The target is RUN and FYVE domain-containing protein 4.

Target sequence: MGEGALPTQPCHPAETVAELKCSYQEQNLPVTDGSRELHSLCAQLEFLLQFDLKEKRSFFGQRKDYWDFLCQGLARCRQEHEGIHFVTSLDKLKTPVGRGRAFLRYCLVHRQLAESLHEGMLVVVGTCEWYYARSPFLSPQRRAEILGSLYELDCVTFHLALHRGDLDTAWPMFSE

Starting nanobody, numbered sequentially along the chain: EVQLVESGGGLVQAGGSLRLSCVASGITYRLLSMAWYRQPPGNERDWVATIVRGRINYADSVKGRFTVSRDNAKNTLYLQMNSLEPEDTATYYCWDILYDIWGQGTLVTVSS

Modelled complex:
Amino acid sequence: MGEGALPTQPCHPAETVAELKCSYQEQNLPVTDGSRELHSLCAQLEFLLQFDLKEKRSFFGQRKDYWDFLCQGLARCRQEHEGIHFVTSLDKLKTPVGRGRAFLRYCLVHRQLAESLHEGMLVVVGTCEWYYARSPFLSPQRRAEILGSLYELDCVTFHLALHRGDLDTAWPMFSE
Amino acid sequence: EVQLVESGGGLVQAGGSLRLSCVASGITYRLLSMAWYRQPPGNERDWVATIVRGRINYADSVKGRFTVSRDNAKNTLYLQMNSLEPEDTATYYCWDILYDIWGQGTLVTVSS
Repeated sequence: MGEGALPTQPCHPAETVAELKCSYQEQNLPVTDGSRELHSLCAQLEFLLQFDLKEKRSFFGQRKDYWDFLCQGLARCRQEHEGIHFVTSLDKLKTPVGRGRAFLRYCLVHRQLAESLHEGMLVVVGTCEWYYARSPFLSPQRRAEILGSLYELDCVTFHLALHRGDLDTAWPMFSE
Repeated sequence: EVQLVESGGGLVQAGGSLRLSCVASGITYRLLSMAWYRQPPGNERDWVATIVRGRINYADSVKGRFTVSRDNAKNTLYLQMNSLEPEDTATYYCWDILYDIWGQGTLVTVSS
């Protein structure tokens, strides 16, 4: 029994990306935090990046998150990513979760989300170190499908602030 | 520490031109992600233009008449406004998107 062709319903962002892009093209206005489609996309991305992530802890016991995975992956594949440097400098962010959210926002604003995630996952051994086997990022096919959908966002203008302490805390996995 | 200061506003007749400047001070980073907004009297702020990593996007109402440019050596963002119309009358603001920092604005009045 080989790998089953499972639908990636809640984990695949293609529908949310298409809705966001369609709304953007009709209005020709920047996408902001007032956008329901943006909130759905951010929730789906966070769920995907946290799905089947191995538990790791820092020296002082703070639980690591996908932020730490991306920092490690991007450092291995090329020199320091400008977004990693920028987010690391934000003194209002105190947690890996908040930094991860800020980094995704940085990448959306700079039109480099798909590229940055691809580069952070380029070394398969590094990805296996961080994720269990059910992660779509360990399947070359599923990874390519997800990243392909995210490349569609590179044509969208995002206006998202990053220097805000509320990214550390009260963002439920599901809005409402 | 980081401050954005707009200048170059004033009174101009319809069909005229103005160039707005936004000078950043206290900066330890490059002006990578910036936008222009305007607030017409008695209305909400409207998006005008955005520049991110050299790519520029304009609101439909200003396309072809307004041009954004940037001088990194002077930490200055420019908005060249041509073929001005009375509907362009507003206080114009520059905005640093990622840091969420706004300038104090510069008033542009276009008389018919």

All structures and binding outcomes described here are computed predictions, and none has been measured.

The first mutant carries I97T in CDR3, replacing an isoleucine that rests against target H159. It is expected to be a far weaker binder, so the starting design remains the incumbent, the best design so far. The mutant cannot be placed reliably on the target. Threonine is smaller and more polar than isoleucine, which suggests that the nonpolar contact with the histidine matters.

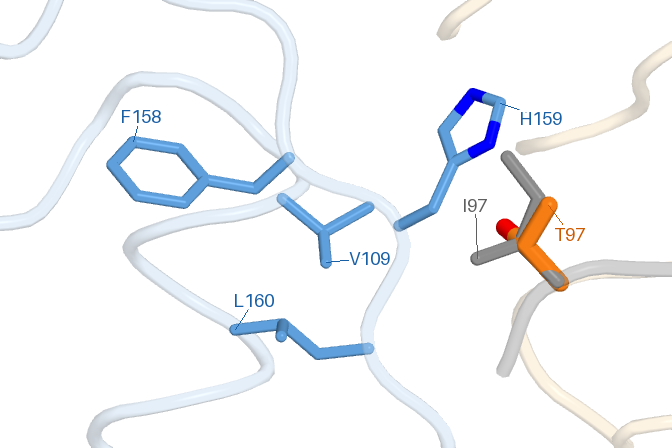
I97T is overlaid on the earlier pose near target V109, F158, H159 and L160, with the old side chain gray, the new one orange and target residues blue. In every panel, a dashed line is a polar contact in that particular model; only those that persist from model to model count as bonds in the text.

Next door, L98Y changes a leucine that touches target F86, Y106, V109 and L162 and forms a backbone hydrogen bond with L162. The predicted effect is strongly negative, and the mutation is dropped. No dependable binding pose emerges. The tyrosine ring may be too bulky for this largely hydrophobic patch.

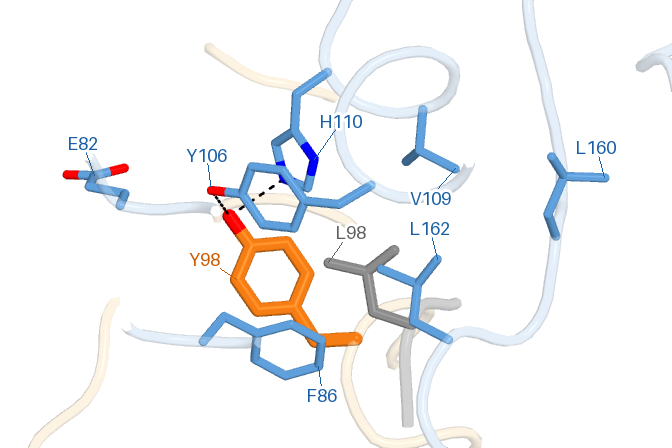
L98Y is shown among target F86, Y106, V109, H110 and L162.

In CDR2, Y58K replaces a tyrosine that only grazes target N28. This mutation is predicted to be advantageous, and the mutant becomes the incumbent. The lysine makes no lasting contact with the target. A flexible, charged side chain generally suits an exposed position, but the contacts do not explain the gain.

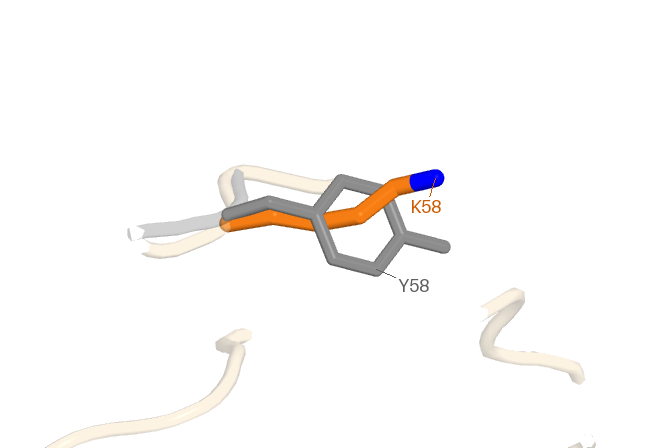
Y58K is shown with no target residue near enough to draw.

V52T adds a hydroxyl where a CDR2 valine lies against target V109 and H110. It is predicted to be tolerated, with no clear gain, and is not kept. Threonine touches the same two residues, probably because its branched shape closely matches that of valine.

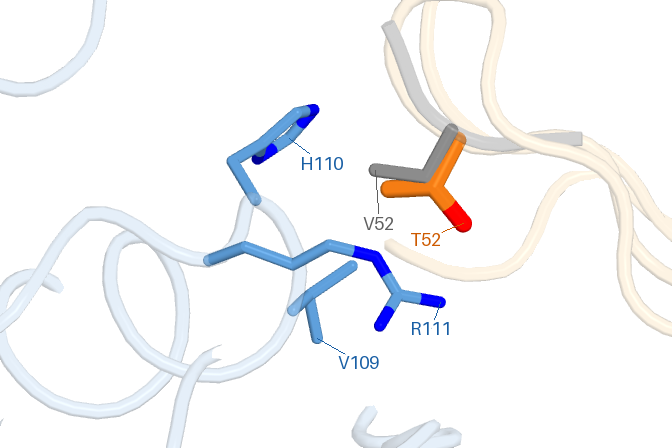
V52T appears beside target V109, H110 and R111.

Back in CDR3, Y99R exchanges a tyrosine that contacts target F86, L90 and H163. The mutant is expected to be a stronger binder and takes over as the incumbent, now carrying Y58K and Y99R. Arginine retains only the contact with F86, and a backbone hydrogen bond that binder L98 makes with target H163 in the previous incumbent disappears. The arginine's hydrocarbon stem may cover the phenylalanine while its charged tip stays in water, though the contacts alone do not account for the improvement.

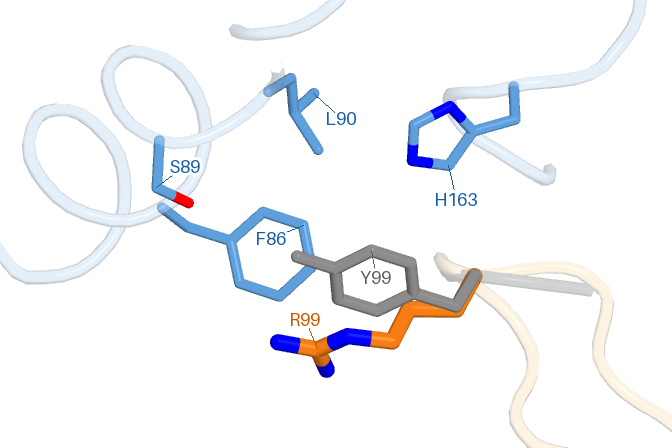
Y99R is drawn with target F86, S89, L90 and H163.

N57F puts an aromatic ring in place of a CDR2 asparagine that hydrogen-bonds to target R111 and T157. The predicted effect is neutral, and the incumbent stays. Phenylalanine gives up both bonds and leans on R111, while binder L32 and R55 lose contact with target H110 and R111, respectively. The new packing may roughly repay these losses.

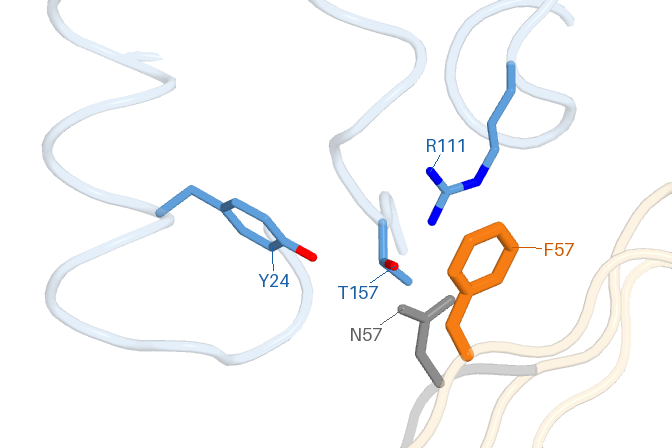
N57F is shown near target Y24, R111 and T157.

I97T now returns on the updated incumbent, where the isoleucine still sits against target H159. It is again predicted to be severely damaging and is discarded. As before, the mutant has no reliable pose, so the two accepted mutations do not appear to relax the requirement at this position.

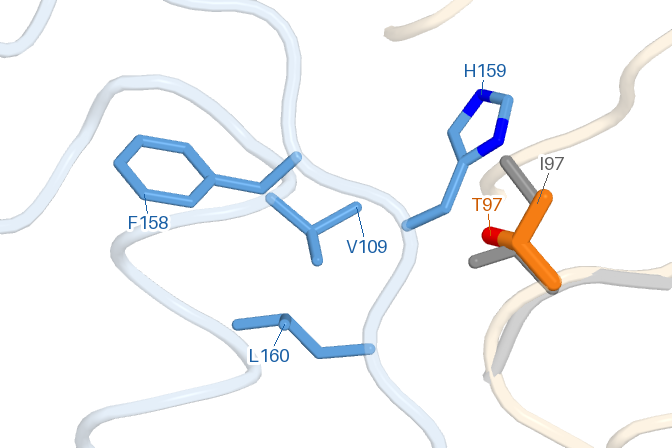
I97T appears with target V109, F158, H159 and L160.

T50A trims a CDR2 threonine that touches target T157 and H159 and hydrogen-bonds to the latter. The mutation is expected to hurt badly and is rejected. Alanine only brushes the histidine, and the losses spread: binder Y37 stops packing against target H159, binder L32 leaves target H110, and binder N57 loses its bond to target R111. Binder L98 does regain its backbone bond to target H163. The threonine probably both holds the histidine and helps align the surrounding interface.

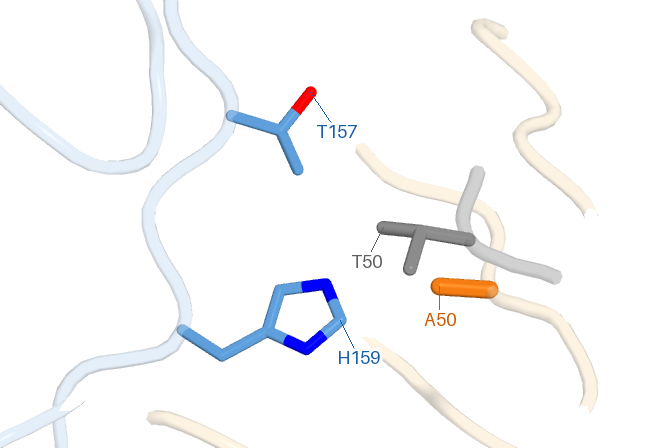
T50A is shown next to target T157 and H159.

K58Y restores the original tyrosine in place of the lysine, which has no persistent target contact. Predicted binding is about unchanged, so K58 stays. The tyrosine again skims target N28, and binder R53 gains a hydrogen bond to the backbone of target H110. This neutral reversal suggests that the earlier benefit of lysine is either uncertain or dependent on the rest of the sequence.

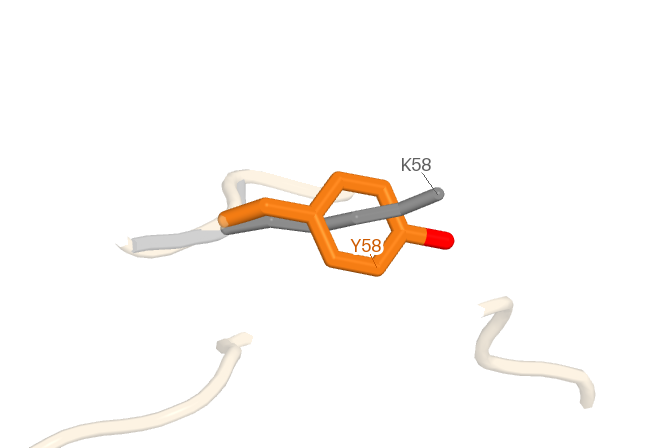
K58Y is drawn without target residues, as none lies close enough.

In CDR1, L32P replaces a leucine that lies against target H110 in the incumbent. The mutation is predicted to be tolerated but is not adopted. Proline maintains the contact, and binder R53 picks up a hydrogen bond to the backbone of the same histidine. The loop seems able to accommodate proline's restricted geometry.

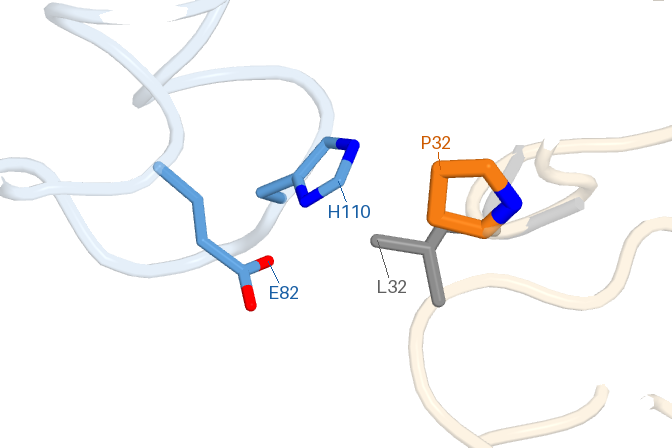
L32P appears alongside target E82 and H110.

I97Y tries a larger side chain at the CDR3 isoleucine that contacts target H159. The predicted effect is strongly negative, leaving the incumbent in place. Tyrosine reaches target V109 as well as H159, but binder L32, W47 and D100 lose their respective contacts with target H110, L29 and A161. The ring may push the partners out of register. Together with the threonine result, this points to a need for isoleucine's particular size and nonpolar shape.

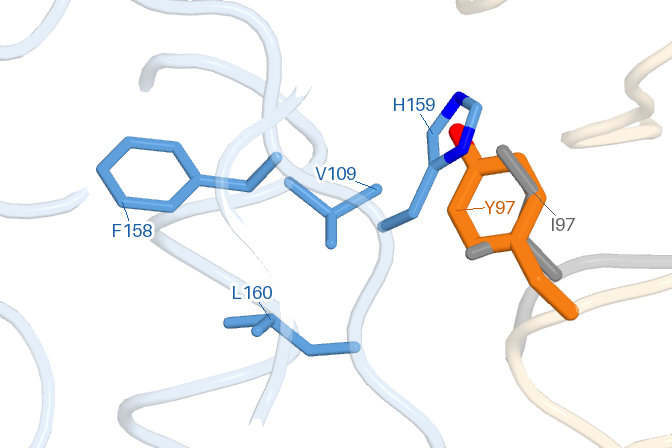
I97Y is shown among target V109, F158, H159 and L160.

R53Y swaps out a CDR2 arginine that rests on target H110 and Q112. It is expected neither to help nor to hurt, and the arginine is retained. Tyrosine stays against H110 and hydrogen-bonds to Q112. Both side chains offer a packing surface with a polar end, so the positive charge appears dispensable.

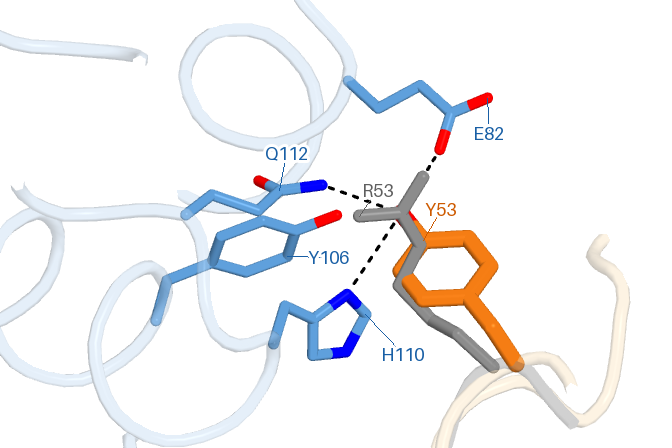
R53Y is drawn with target E82, Y106, H110 and Q112.

V52I lengthens the CDR2 valine, which touches only target H110 in the current incumbent. The mutant is expected to bind about equally well and is not carried forward. Isoleucine contacts target V109 instead, apparently trading one small packing interaction for a comparable one.

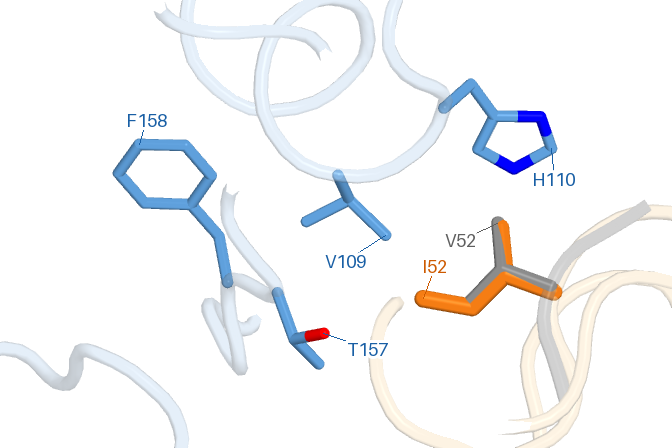
V52I appears near target V109, H110, T157 and F158.

L98A shortens the CDR3 leucine, which now touches target F86, Y106, V109, H110 and L162 and keeps its backbone bond to L162. The predicted effect is neutral, and the leucine stays. Alanine holds on to F86 alone. Binder S33 gains packing against target H110, while binder W47 and D100 lose contact with target H159 and A161, respectively. These changes do not explain why so much can be removed at so little cost, but they caution against assuming that a well-connected residue is essential.

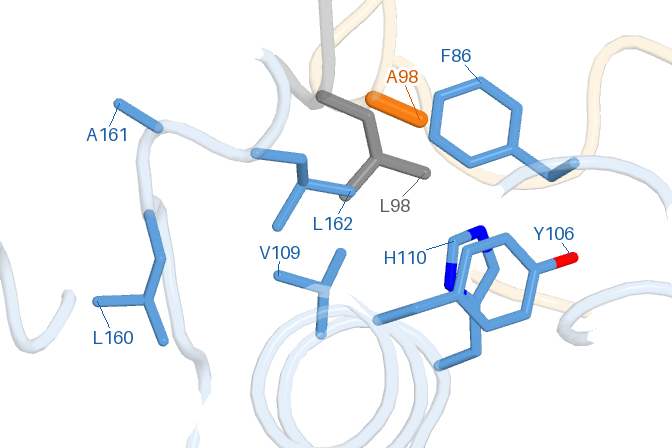
L98A is shown with target F86, Y106, V109, H110 and L162.

V52N brings an amide to the CDR2 position where valine meets target H110. This mutant is expected to be a weaker binder and is set aside. Asparagine forms hydrogen bonds to target R111 and to the backbone of target V109, but these may not repay the cost of pulling an amide out of water. Valine, threonine and isoleucine all branch at the first side-chain carbon, so that shape may matter more here than added bonds.

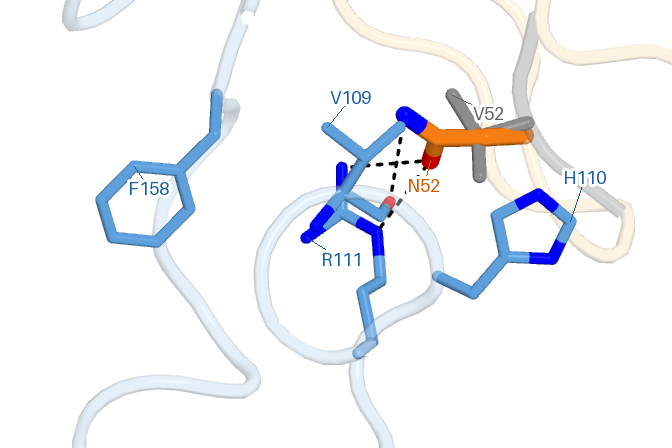
V52N is drawn beside target V109, H110, R111 and F158.

L98D introduces a negative charge where the leucine nestles among target F86, Y106, V109, H110 and L162. It is predicted to be tolerated, without displacing the incumbent. Aspartate touches F86, H110 and L162 and hydrogen-bonds to H110. Binder R53 gains a salt bridge with target E82 and hydrogen bonds to target Y106 and H110, while binder D100 leaves target A161. The new polar interactions plausibly offset the lost packing and backbone bond.

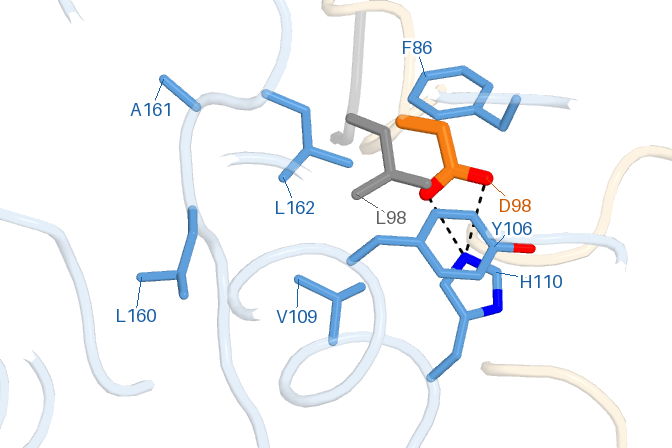
L98D appears among target F86, Y106, V109, H110 and L162.

L98M gives the same leucine position, facing the same target patch, a longer, unbranched side chain. The mutation is expected to hurt and is not kept. Methionine reproduces all of the leucine's contacts, including the backbone bond to target L162, so the contacts offer no explanation. Since alanine and aspartate are tolerated while methionine and tyrosine are not, the site may disfavor side chains that reach farther than leucine.

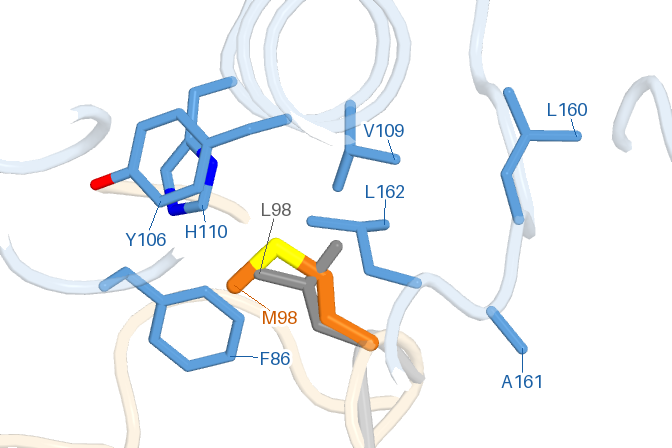
L98M is shown against target F86, Y106, V109, H110 and L162.

S33Y enlarges a CDR1 serine that hydrogen-bonds to target H110. It is predicted to be highly damaging, and the incumbent stands. The mutant has no trustworthy placement on the target. A likely reason is that tyrosine cannot fit the space serine occupies or put its hydroxyl in the same spot.

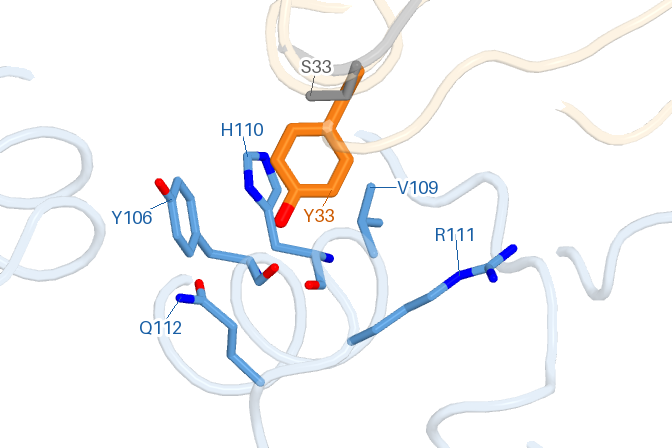
S33Y is overlaid on the earlier pose near target Y106, V109, H110, R111 and Q112.

The best design overall carries Y58K and Y99R. It is expected to be a much stronger binder than the starting nanobody, and its interface is predicted with confidence.

Final sequence: EVQLVESGGGLVQAGGSLRLSCVASGITYRLLSMAWYRQPPGNERDWVATIVRGRINKADSVKGRFTVSRDNAKNTLYLQMNSLEPEDTATYYCWDILRDIWGQGTLVTVSS

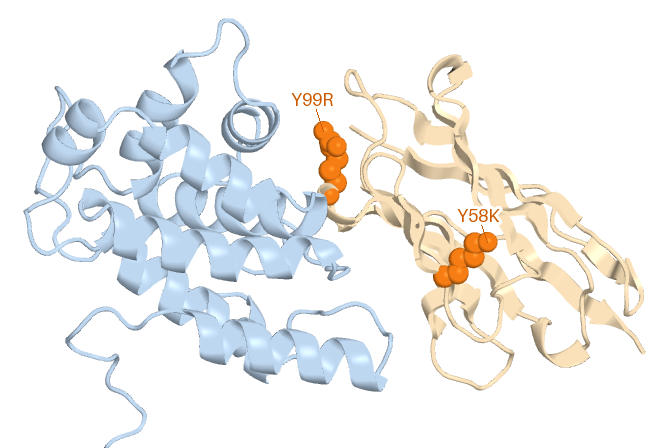
The final complex is shown with the target pale blue, the binder pale orange and the side chains changed by Y58K and Y99R as orange spheres.

The predictions favor a binder that closely surrounds target H159, using framework Y37 and W47, CDR2 T50, and CDR3 W95 and I97. Of these, only positions 50 and 97 are tested, and both are highly sensitive. Position 50 appears to need a small side chain that can both pack and hydrogen-bond, and position 97 a branched hydrophobic one of isoleucine's size. Around target V109 and H110, the predictions favor a small polar residue at binder position 33 and a compact, branched one at 52.

Near target F86, binder position 98 accepts leucine or the smaller alanine and aspartate, and position 99 does better with arginine than with tyrosine. Lysine at binder position 58 is a less certain preference, while positions 32, 53 and 57 each tolerate the one substitution tried. The changes to avoid in the binder are tyrosine at 33, 97 or 98, threonine at 97, alanine at 50, asparagine at 52 and methionine at 98. On this target, preserving a close fit appears to count for more than adding contacts.